Mutating an antibody Fv against a Tox-PL-2 domain-containing protein

The target is a Tox-PL-2 domain-containing protein from Flavihumibacter sp. CACIAM 22H1.

Target sequence: MPDGRDVSKIVKGAGGEVRIFEINIGKNGLIGTPTKQLADNGMHRYVEVSIGNEVRIYDNFHPDGILKNDYIKEIGGIINGRIIEGEELIKSAKLIK

Starting Fv, with its heavy chain (HC) and light chain (LC) each numbered sequentially: VH: QVQLVQSGAEVKKPGSSVKVSCKASGGTLSKSTVSWVRQAPGQGLEWMGWIYPGDGRTNYAQKFQGRVIITADESSNTAYMELNSLKSEDTAVYYCAKLPSDEDYDDDSDPIYALAIWGQGTMVTVSS VL: DIVLTQTPLSLPVSLGDQASISCRSSQSLLDGSNSLLFHWYLQKPGQSPKLLIYKVSNRFSGVPDRFSGSGSGTDFTLKISRVEAEDLGVYFCSQANPRFRLTFGAGTKLELK

The two are predicted to dock like this:
């Protein structure tokens, strides 16, 4: 199974980029989709792969990738009664690599 | 410590609308979702939808989509539920309820993602 | 949306009895993990519902330790070790999906025999 270094080399060879992001909405925050909980500690990492004008997101529930705009519509969060929509979650993400 | 006080009972005719208010005291409404839940006589609880008053986003149960409008007025610390095209089966007690806000947690507490704070209920009777 | 099925719908007891109420959800939200969004409420006659147990097993403030909640996946249970008069009323289970759409069970009426 290729590790992240192998995928990065293939993507860069096709003229694209691989970036790793982390969402952190605070201790005890929940992050999820309508059907799956992604985090119960407020922290979630995902991989962003950009080739040309197409951006795909990979995480533990999207191993084959999902278009970034579809990911934004699917993901959401809550912390201490505050609802956080996917656009705010993604805008708040910090680049790790 | 937060209290929710609802408007008084209403008697309505079929086809009309009702708007129930839910005023918060002892805390701000805008820091967490406010849900509306109804209970027909002798029946169970039925979630109608929520509003996040901080930005006005709503989420409605499918059964009420198109008939319910949930709003909030931050300046008066009040949420509202309006139900249109009333039928006799809409006769029920209507409750507002909310999650605790972040002010209610300490560093070591488990979060409470449950309706811990309830209004007293508003009876709406729809009769022909 | 999630459907919650409570059994029994009516539970006649004598004071001092143990009581057990079941709630089954139509789907599990995560891999057998306890739902962080699964809760129990008690509605006493003439009152609003009140939170009893949150996150499957955590007693809310002021709830006596004779109440306990358990379960995982799709099957959840509320137990009362020794029923007292103030415990009479209707018990509702509740679950939300991770985007916070709520559903309730139909209720279980705990009443004297």
């Amino acid at each position: 199974m290729p590790d992240g270094r192998d995928v990065s080399k293939i993507v860069k060879g096709a003229g694209g980029e691989v970036r790793i992001f982390e969402i952190n909405i605070g201790k005890n925050g929940l992050i999820g989709t309508p059907t799956k909980q992604l985090a119960d500690n407020g922290m979630h990492r995902y991989v962003e792969v950009s080739i040309g004008n197409e951006v795909r997101i990979y995480d533990n529930f999207h191993p084959d990738g999902i278009l970034k705009n579809d990911y934004i519509k699917e993901i959401g969060g809550i912390i201490n009664g505050r609802i956080i929509e996917g656009e705010e979650l993604i805008k708040s993400a910090k680049l790790i690599k | 410590q937060v209290q929710l006080v609802q408007s008084g009972a209403e008697v309505k005719k079929p086809g009309s609308s009702v708007k129930v208010s839910c005023k918060a005291s002892g805390g701000t409404l805008s820091k967490s979702t406010v849900s509306w839940v109804r209970q027909a006589p002798g029946q169970g609880l039925e979630w109608m939808g929520w509003i996040y008053p901080g930005d006005g986003r709503t989420n409605y149960a499918q059964k009420f989509q198109g008939r319910v409008i949930i709003t909030a007025d931050e300046s008066s610390n009040t949420a509202y539920m309006e139900l249109n095209s009333l039928k006799s089966e809409d006769t029920a007690v209507y409750y507002c309820a909310k999650l605790p806000s972040d002010e209610d947690y300490d560093d070591d507490s488990d979060p409470i993602y449950a309706l811990a704070i309830w209004g007293q209920g508003t009876m709406v009777t729809v009769s022909s | 949306d999630i459907v919650l099925t409570q059994t029994p719908l009516s539970l006649p007891v004598s004071l001092g009895d143990q009581a057990s109420i079941s709630c089954r959800s139509s789907q599990s939200l995560l891999d057998g993990s306890n739902s962080l969004l699964f809760h129990w409420y008690l509605q006493k006659p003439g009152q609003s519902p009140k939170l009893l147990i949150y996150k499957v097993s955590n007693r809310f403030s002021g709830v006596p330790d004779r109440f306990s909640g358990s379960g995982s996946g799709t099957d959840f249970t509320l137990k009362i070790s020794r029923v007292e008069a103030e415990d009479l009323g209707v018990y509702f289970c509740s679950q939300a999906n991770p985007r916070f759409r709520l559903t309730f069970g139909a209720g279980t009426k705990l009443e004297l025999k």

All structures and binding outcomes here are computer predictions, not measurements.

The first candidate combines HC P100A, HC S101T and LC P98F, which are predicted to make the Fv a more potent binder than the starting design. HC Pro100 only grazes target Asn80, whereas alanine, which has the amide hydrogen that proline lacks, forms a main-chain hydrogen bond with target Gly81. HC Thr101 sits more closely against target Asn80 than serine does. LC Pro98 rests on target Gly32, but the larger phenylalanine also reaches target Leu30, Ile31, Gln37 and Gly76, and pairs its backbone with target Gly77. Better packing and backbone pairing may both contribute, and all three mutations are carried forward.

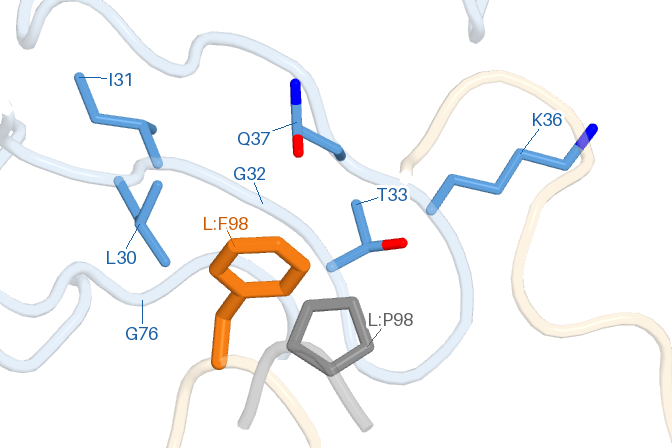
LC P98F, with the old side chain in gray, the new one in orange and target residues, including Leu30, Gly32 and Gln37, in blue. Dashes in these pictures mark polar contacts in a single prediction; the text follows the consensus of the predictions, so the two can differ.

Incorporating HC W50N, HC R57F and LC G32M into the best design so far is expected to reduce affinity sharply. Before the change, HC Trp50 lies against target Ile83, HC Arg57 hydrogen-bonds to that residue's backbone, and LC Gly32 skims target Gln37. The candidate cannot be placed reliably on the target, so its new contacts are unknown. Losing both interactions with target Ile83 is a plausible cause, and the mutations are dropped.

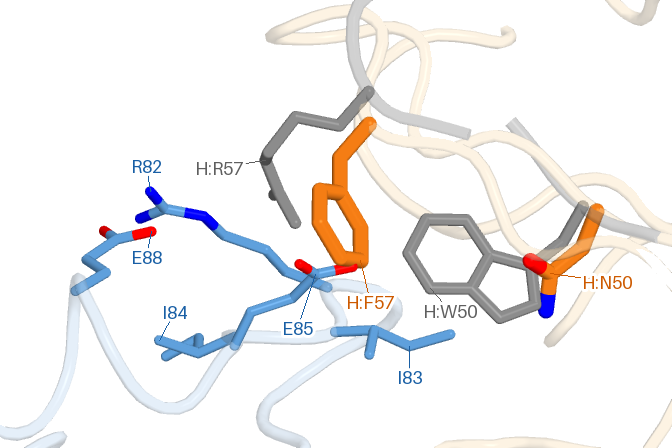
HC R57F and W50N, laid onto the earlier design's pose, near target Arg82, Ile83 and Glu85.

Carrying HC A100L, HC Y105D and LC F98W, the modelled complex appears much less stable than that of the best design so far. The mutations replace HC Ala100, bonded to target Gly81, HC Tyr105, at the fringe of target Asn80, and the closely surrounded LC Phe98. The resulting pose is too uncertain to interpret. Leucine or tryptophan may be too bulky for its site, though the new charge could also matter. None is kept.

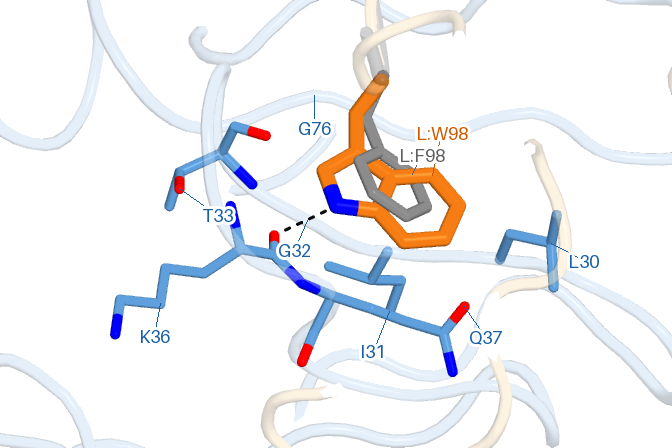
LC F98W among target residues including Leu30, Ile31, Gly32 and Gln37.

On a first computed look, HC D102N seems to help binding. Both residues lie against target Asn80 and bond to it through their backbone. The aspartate's additional hydrogen bond there disappears, as does a salt bridge from LC Asp31 to target Lys36, while the backbone of HC Asp108 gains a bond to target Asn28. A neutral amide may let this very acidic CDR-H3 loop settle more favorably. The mutation is retained.

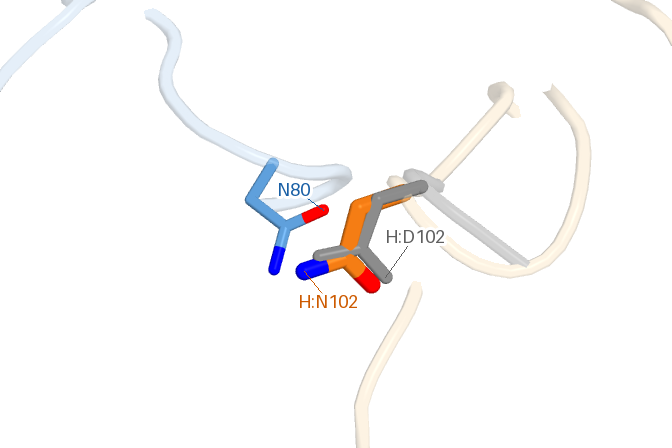
HC D102N beside target Asn80.

LC D31E is predicted to leave the Fv about as potent as the best design so far. The aspartate only brushes target Gln37, and the glutamate finds no lasting partner. Lengthening a peripheral acid apparently changes little here, so LC Asp31 stays.

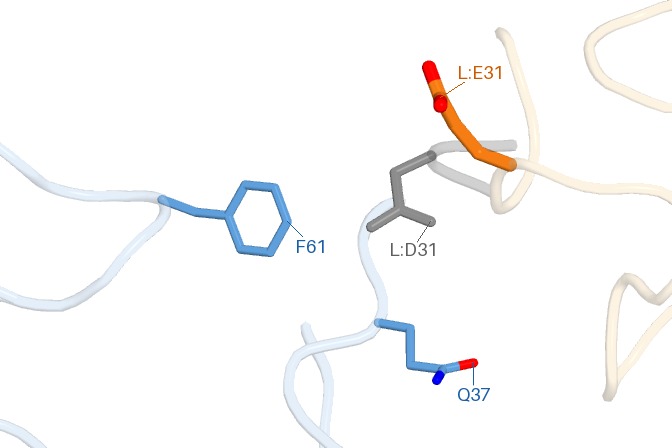
LC D31E near target Gln37 and Phe61.

Introducing HC N102L, HC P111G and LC N97G is expected to lower affinity greatly. HC Leu102 preserves the contacts with target Asn80, but the glycines give up the packing of HC Pro111 against target Asn28 and most of that of LC Asn97 against target Pro34. The bonds from HC Ala100 to target Gly81 and HC Asp108 to target Asn28 also vanish. Glycine may loosen both loops more than new contacts with target Ile78 and Glu85 can offset. The candidate is set aside.

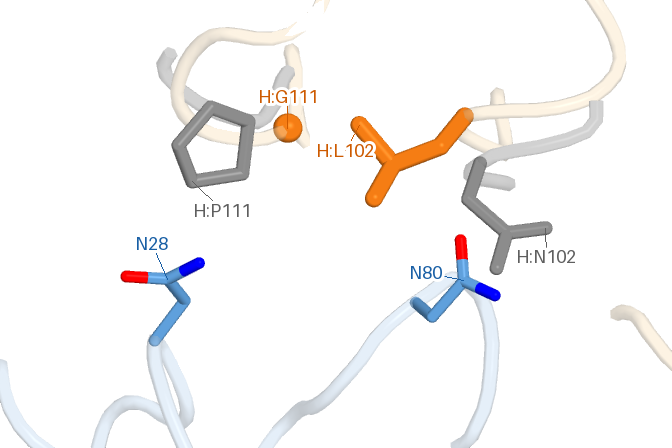
HC N102L and P111G with target Asn28 and Asn80.

With HC R57K, HC A100P, HC T101S and LC V56A, the computed complex appears less stable. HC Lys57 lacks the arginine's bond to the backbone of target Ile83. Restoring HC Pro100 and Ser101 removes the main-chain bond to target Gly81 and loosens the contact with target Asn80. Neither residue at LC position 56 engages the target. The lost hydrogen bonds probably outweigh a new salt bridge from HC Asp55 to target Arg82, and the best design so far stands.

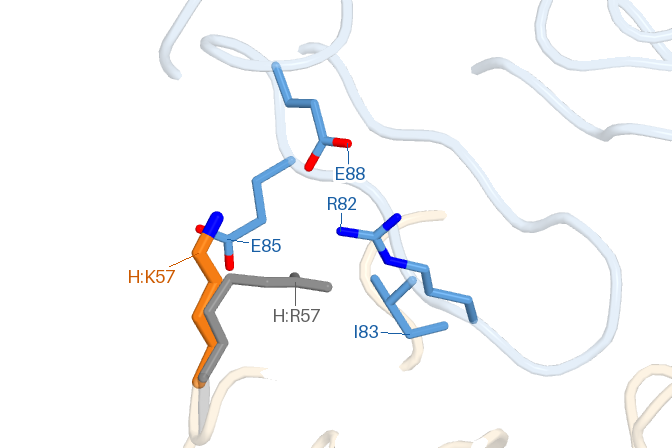
HC R57K near target Arg82, Ile83, Glu85 and Glu88.

Judged by prediction, LC R99H seems to help binding. The arginine reaches to target Lys73 and bonds to its backbone. Histidine instead nestles against target Ile75 and Gly76, hydrogen-bonding to the backbone of target Glu74 and Ile75 and to target Glu85. A compact ring that can donate and accept hydrogen bonds seems to fit this site better than a long, flexible cation. LC His99 is carried forward.

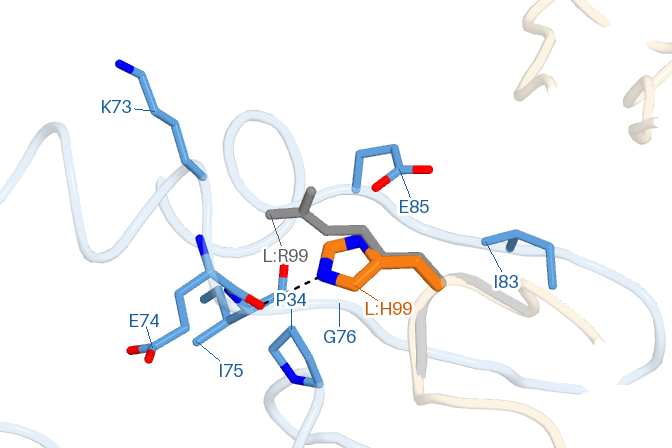
LC R99H with target Lys73, Glu74, Ile75, Gly76 and Glu85.

HC A100P, HC S101 restored by T101S, and LC H99R are together predicted to render the Fv far less potent. The HC mutations again weaken the hold on target Asn80 and Gly81. LC Arg99 makes backbone contacts and a salt bridge with target Glu85, but lacks the histidine's packing against target Ile75 and Gly76. The charge pair apparently cannot make up for a poorer fit in both loops, and these reversions are discarded.

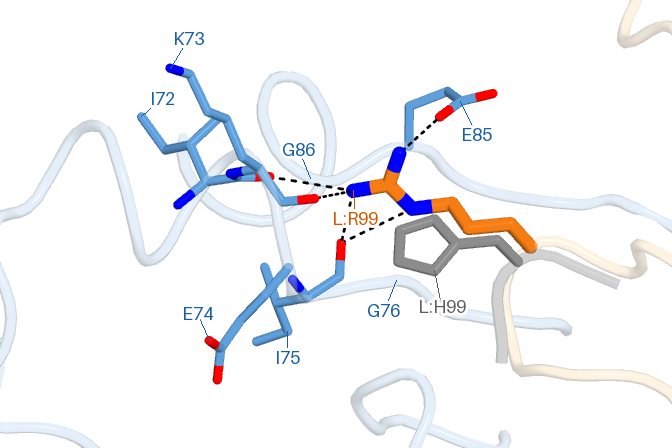
LC H99R with target Ile72 through Gly76 and Glu85.

Incorporating HC A116I with LC D31E, S33D and V56A is expected to boost affinity. None of the replaced residues holds a consistent contact with the target. Now LC Glu31 leans on target Phe61, and the backbone of LC Asp33 bonds to target Gln37, while HC Ile116 and LC Ala56 remain outside the interface. The added CDR-L1 contacts are a likely explanation, although LC D31E alone was neutral earlier and indirect effects are possible. All four mutations are kept.

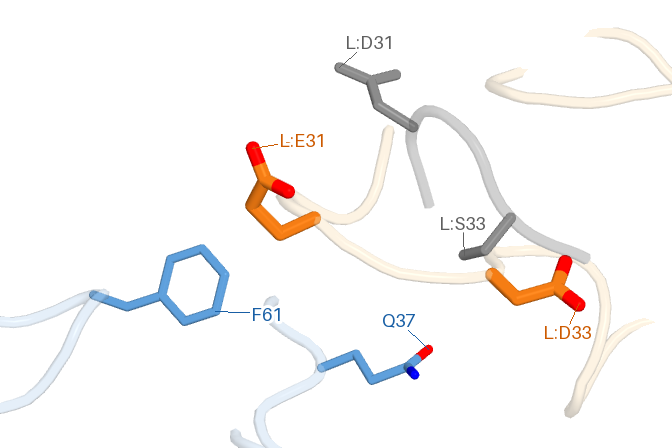
LC D31E and S33D near target Gln37 and Phe61, with the old binder laid onto the new pose.

Carrying LC N97I and H99K, the modelled complex appears far less stable than that of the best design so far. LC Ile97 loses the asparagine's contact with target Pro34. LC Lys99 engages target Lys73 and Glu74, abandoning the histidine's contacts with target Pro34, Ile75, Gly76 and Glu85. The backbone bond between LC Phe98 and target Gly77 also breaks, suggesting that CDR-L3 is no longer well seated. Neither mutation is adopted.

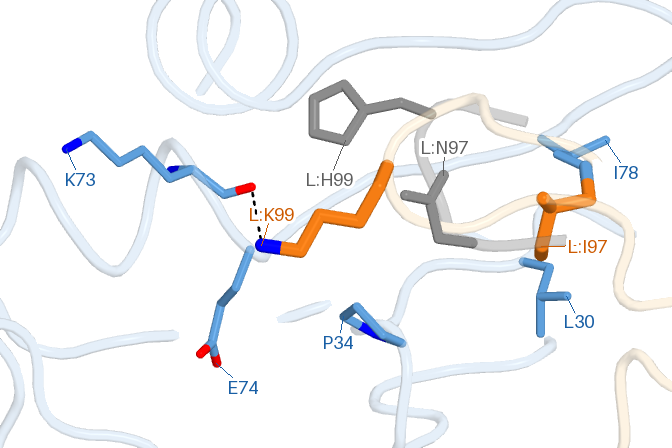
LC H99K and N97I near target Pro34, Lys73 and Glu74, with the old binder laid onto the new pose.

In the calculation, HC R57T with LC L37Y seems to hurt binding badly. LC Tyr37 covers target Leu30 and Ile78 as leucine does, but the short HC Thr57 loses the bond to the backbone of target Ile83. Elsewhere, the bonds from LC Phe98 to target Gly77 and HC Asp108 to target Asn28 are lost. Either the missing arginine or crowding by tyrosine could shift the interface, and the pair is dropped.

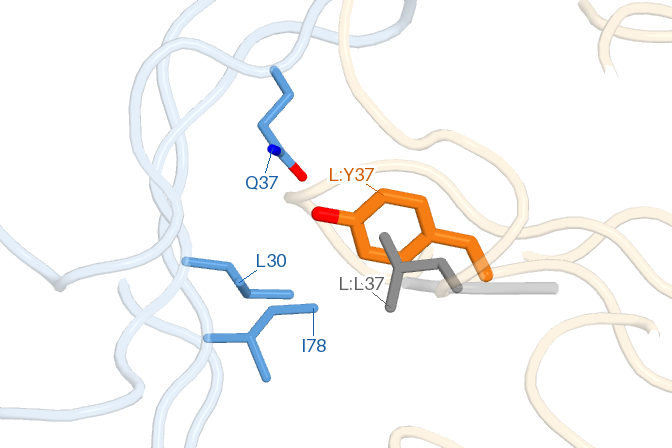
LC L37Y beside target Leu30, Gln37 and Ile78.

HC Y113E with LC L30Q, E31D and H99R is predicted to make the Fv much less potent. HC Tyr113 bonds to the backbone of target Asn28 and lies against target Leu30, whereas glutamate does neither and brings a charge near the nonpolar target Ile78. LC Gln30 draws closer to target Lys36, but LC Asp31 loses target Phe61, and LC Arg99 again trades close packing for a salt bridge. Several of these losses probably add up, and the candidate is rejected.

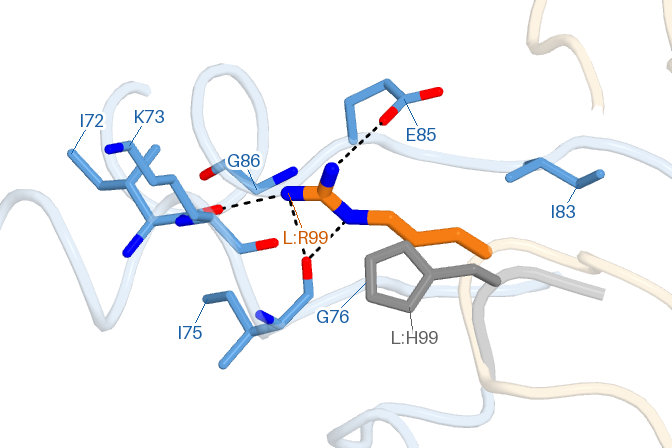
LC H99R near target Ile72, Lys73, Ile75 and Glu85.

Adding LC S28K and L29D is expected to raise affinity. LC Ser28 grazes target Thr35, while lysine has no persistent partner. LC Leu29 rests against target Thr35 and Lys36, and aspartate keeps the latter contact while adding a hydrogen bond to the backbone of target Gln37. An acid plausibly suits this polar, lysine-bearing patch, although the two mutations are not tested separately. Both are retained, even though LC Glu31 loses its contact with target Phe61.

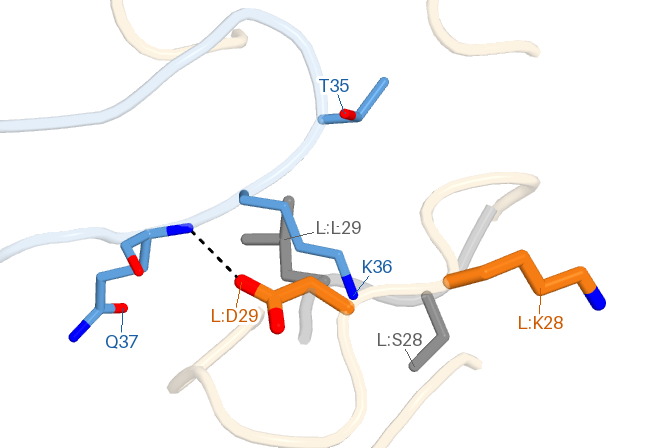
LC L29D and S28K with target Thr35, Lys36 and Gln37.

With HC L99S alone, the predicted complex appears far less stable. Leucine presses against target Gly81, which serine scarcely reaches. The backbone bonds from HC Asn102 to target Asn80 and HC Asp108 to target Asn28 disappear too, so the leucine probably supports the shape of CDR-H3 as well as touching the target. HC Leu99 stays.

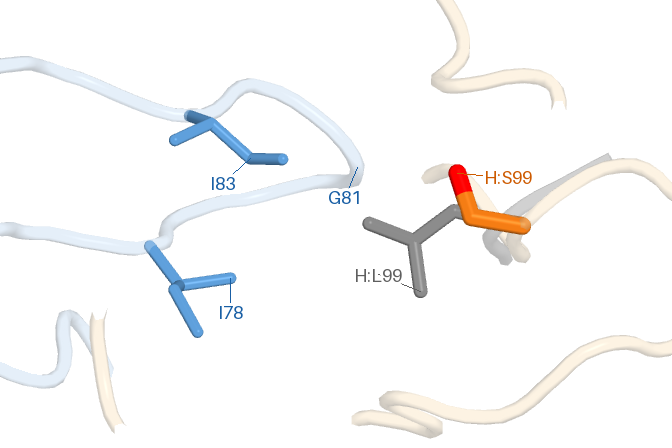
HC L99S near target Ile78, Gly81 and Ile83.

The best design overall is the candidate that adds LC S28K and L29D, and it is predicted to bind far better than the starting Fv. It also carries HC P100A, S101T, D102N and A116I, and LC D31E, S33D, V56A, P98F and R99H.

Final sequence: VH: QVQLVQSGAEVKKPGSSVKVSCKASGGTLSKSTVSWVRQAPGQGLEWMGWIYPGDGRTNYAQKFQGRVIITADESSNTAYMELNSLKSEDTAVYYCAKLATNEDYDDDSDPIYALIIWGQGTMVTVSS VL: DIVLTQTPLSLPVSLGDQASISCRSSQKDLEGDNSLLFHWYLQKPGQSPKLLIYKASNRFSGVPDRFSGSGSGTDFTLKISRVEAEDLGVYFCSQANFHFRLTFGAGTKLELK

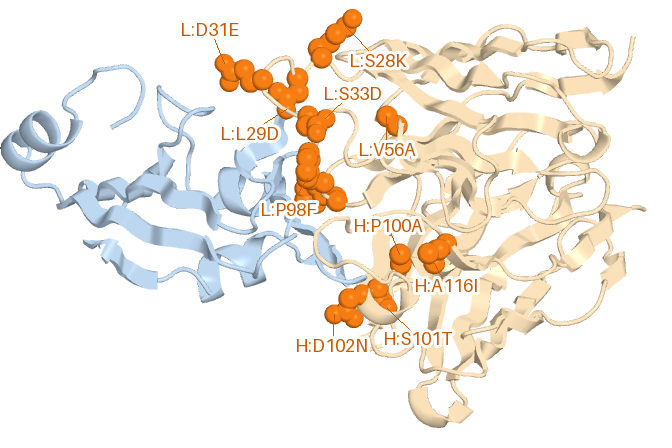
The final complex, with the target in pale blue, the binder in pale orange and side chains that differ from the start as orange spheres.

The predictions favor a binder that pairs with this target's backbone and packs closely around those bonds. At target Asn80 and Gly81, they favor hydrophobic HC Leu99, small HC Ala100, HC Thr101 and neutral HC Asn102. At target Leu30 to Gly32 and Glu74 to Gly77, they favor aromatic LC Phe98 followed by the compact polar ring of LC His99. The preferences at HC positions 99 and 102 and LC position 99 rest on single mutations, while the others are inferred from combinations.

Around this core, the favored designs keep HC Trp50 and Arg57 at target Ile83, HC Pro111 and Tyr113 at target Asn28, LC Leu37 at target Leu30 and Ile78, and LC Asn97 at target Pro34. They also bring acidic LC Asp29 and Asp33 toward target Lys36 and Gln37. The predictions disfavor serine at HC position 99 and a long cation at LC position 99. With less certainty about the individual cause, they also argue against proline at HC position 100, glycine in place of packed loop residues, extra bulk at HC position 100 or LC position 98, and replacing HC Arg57 or the aromatic HC Trp50 and Tyr113.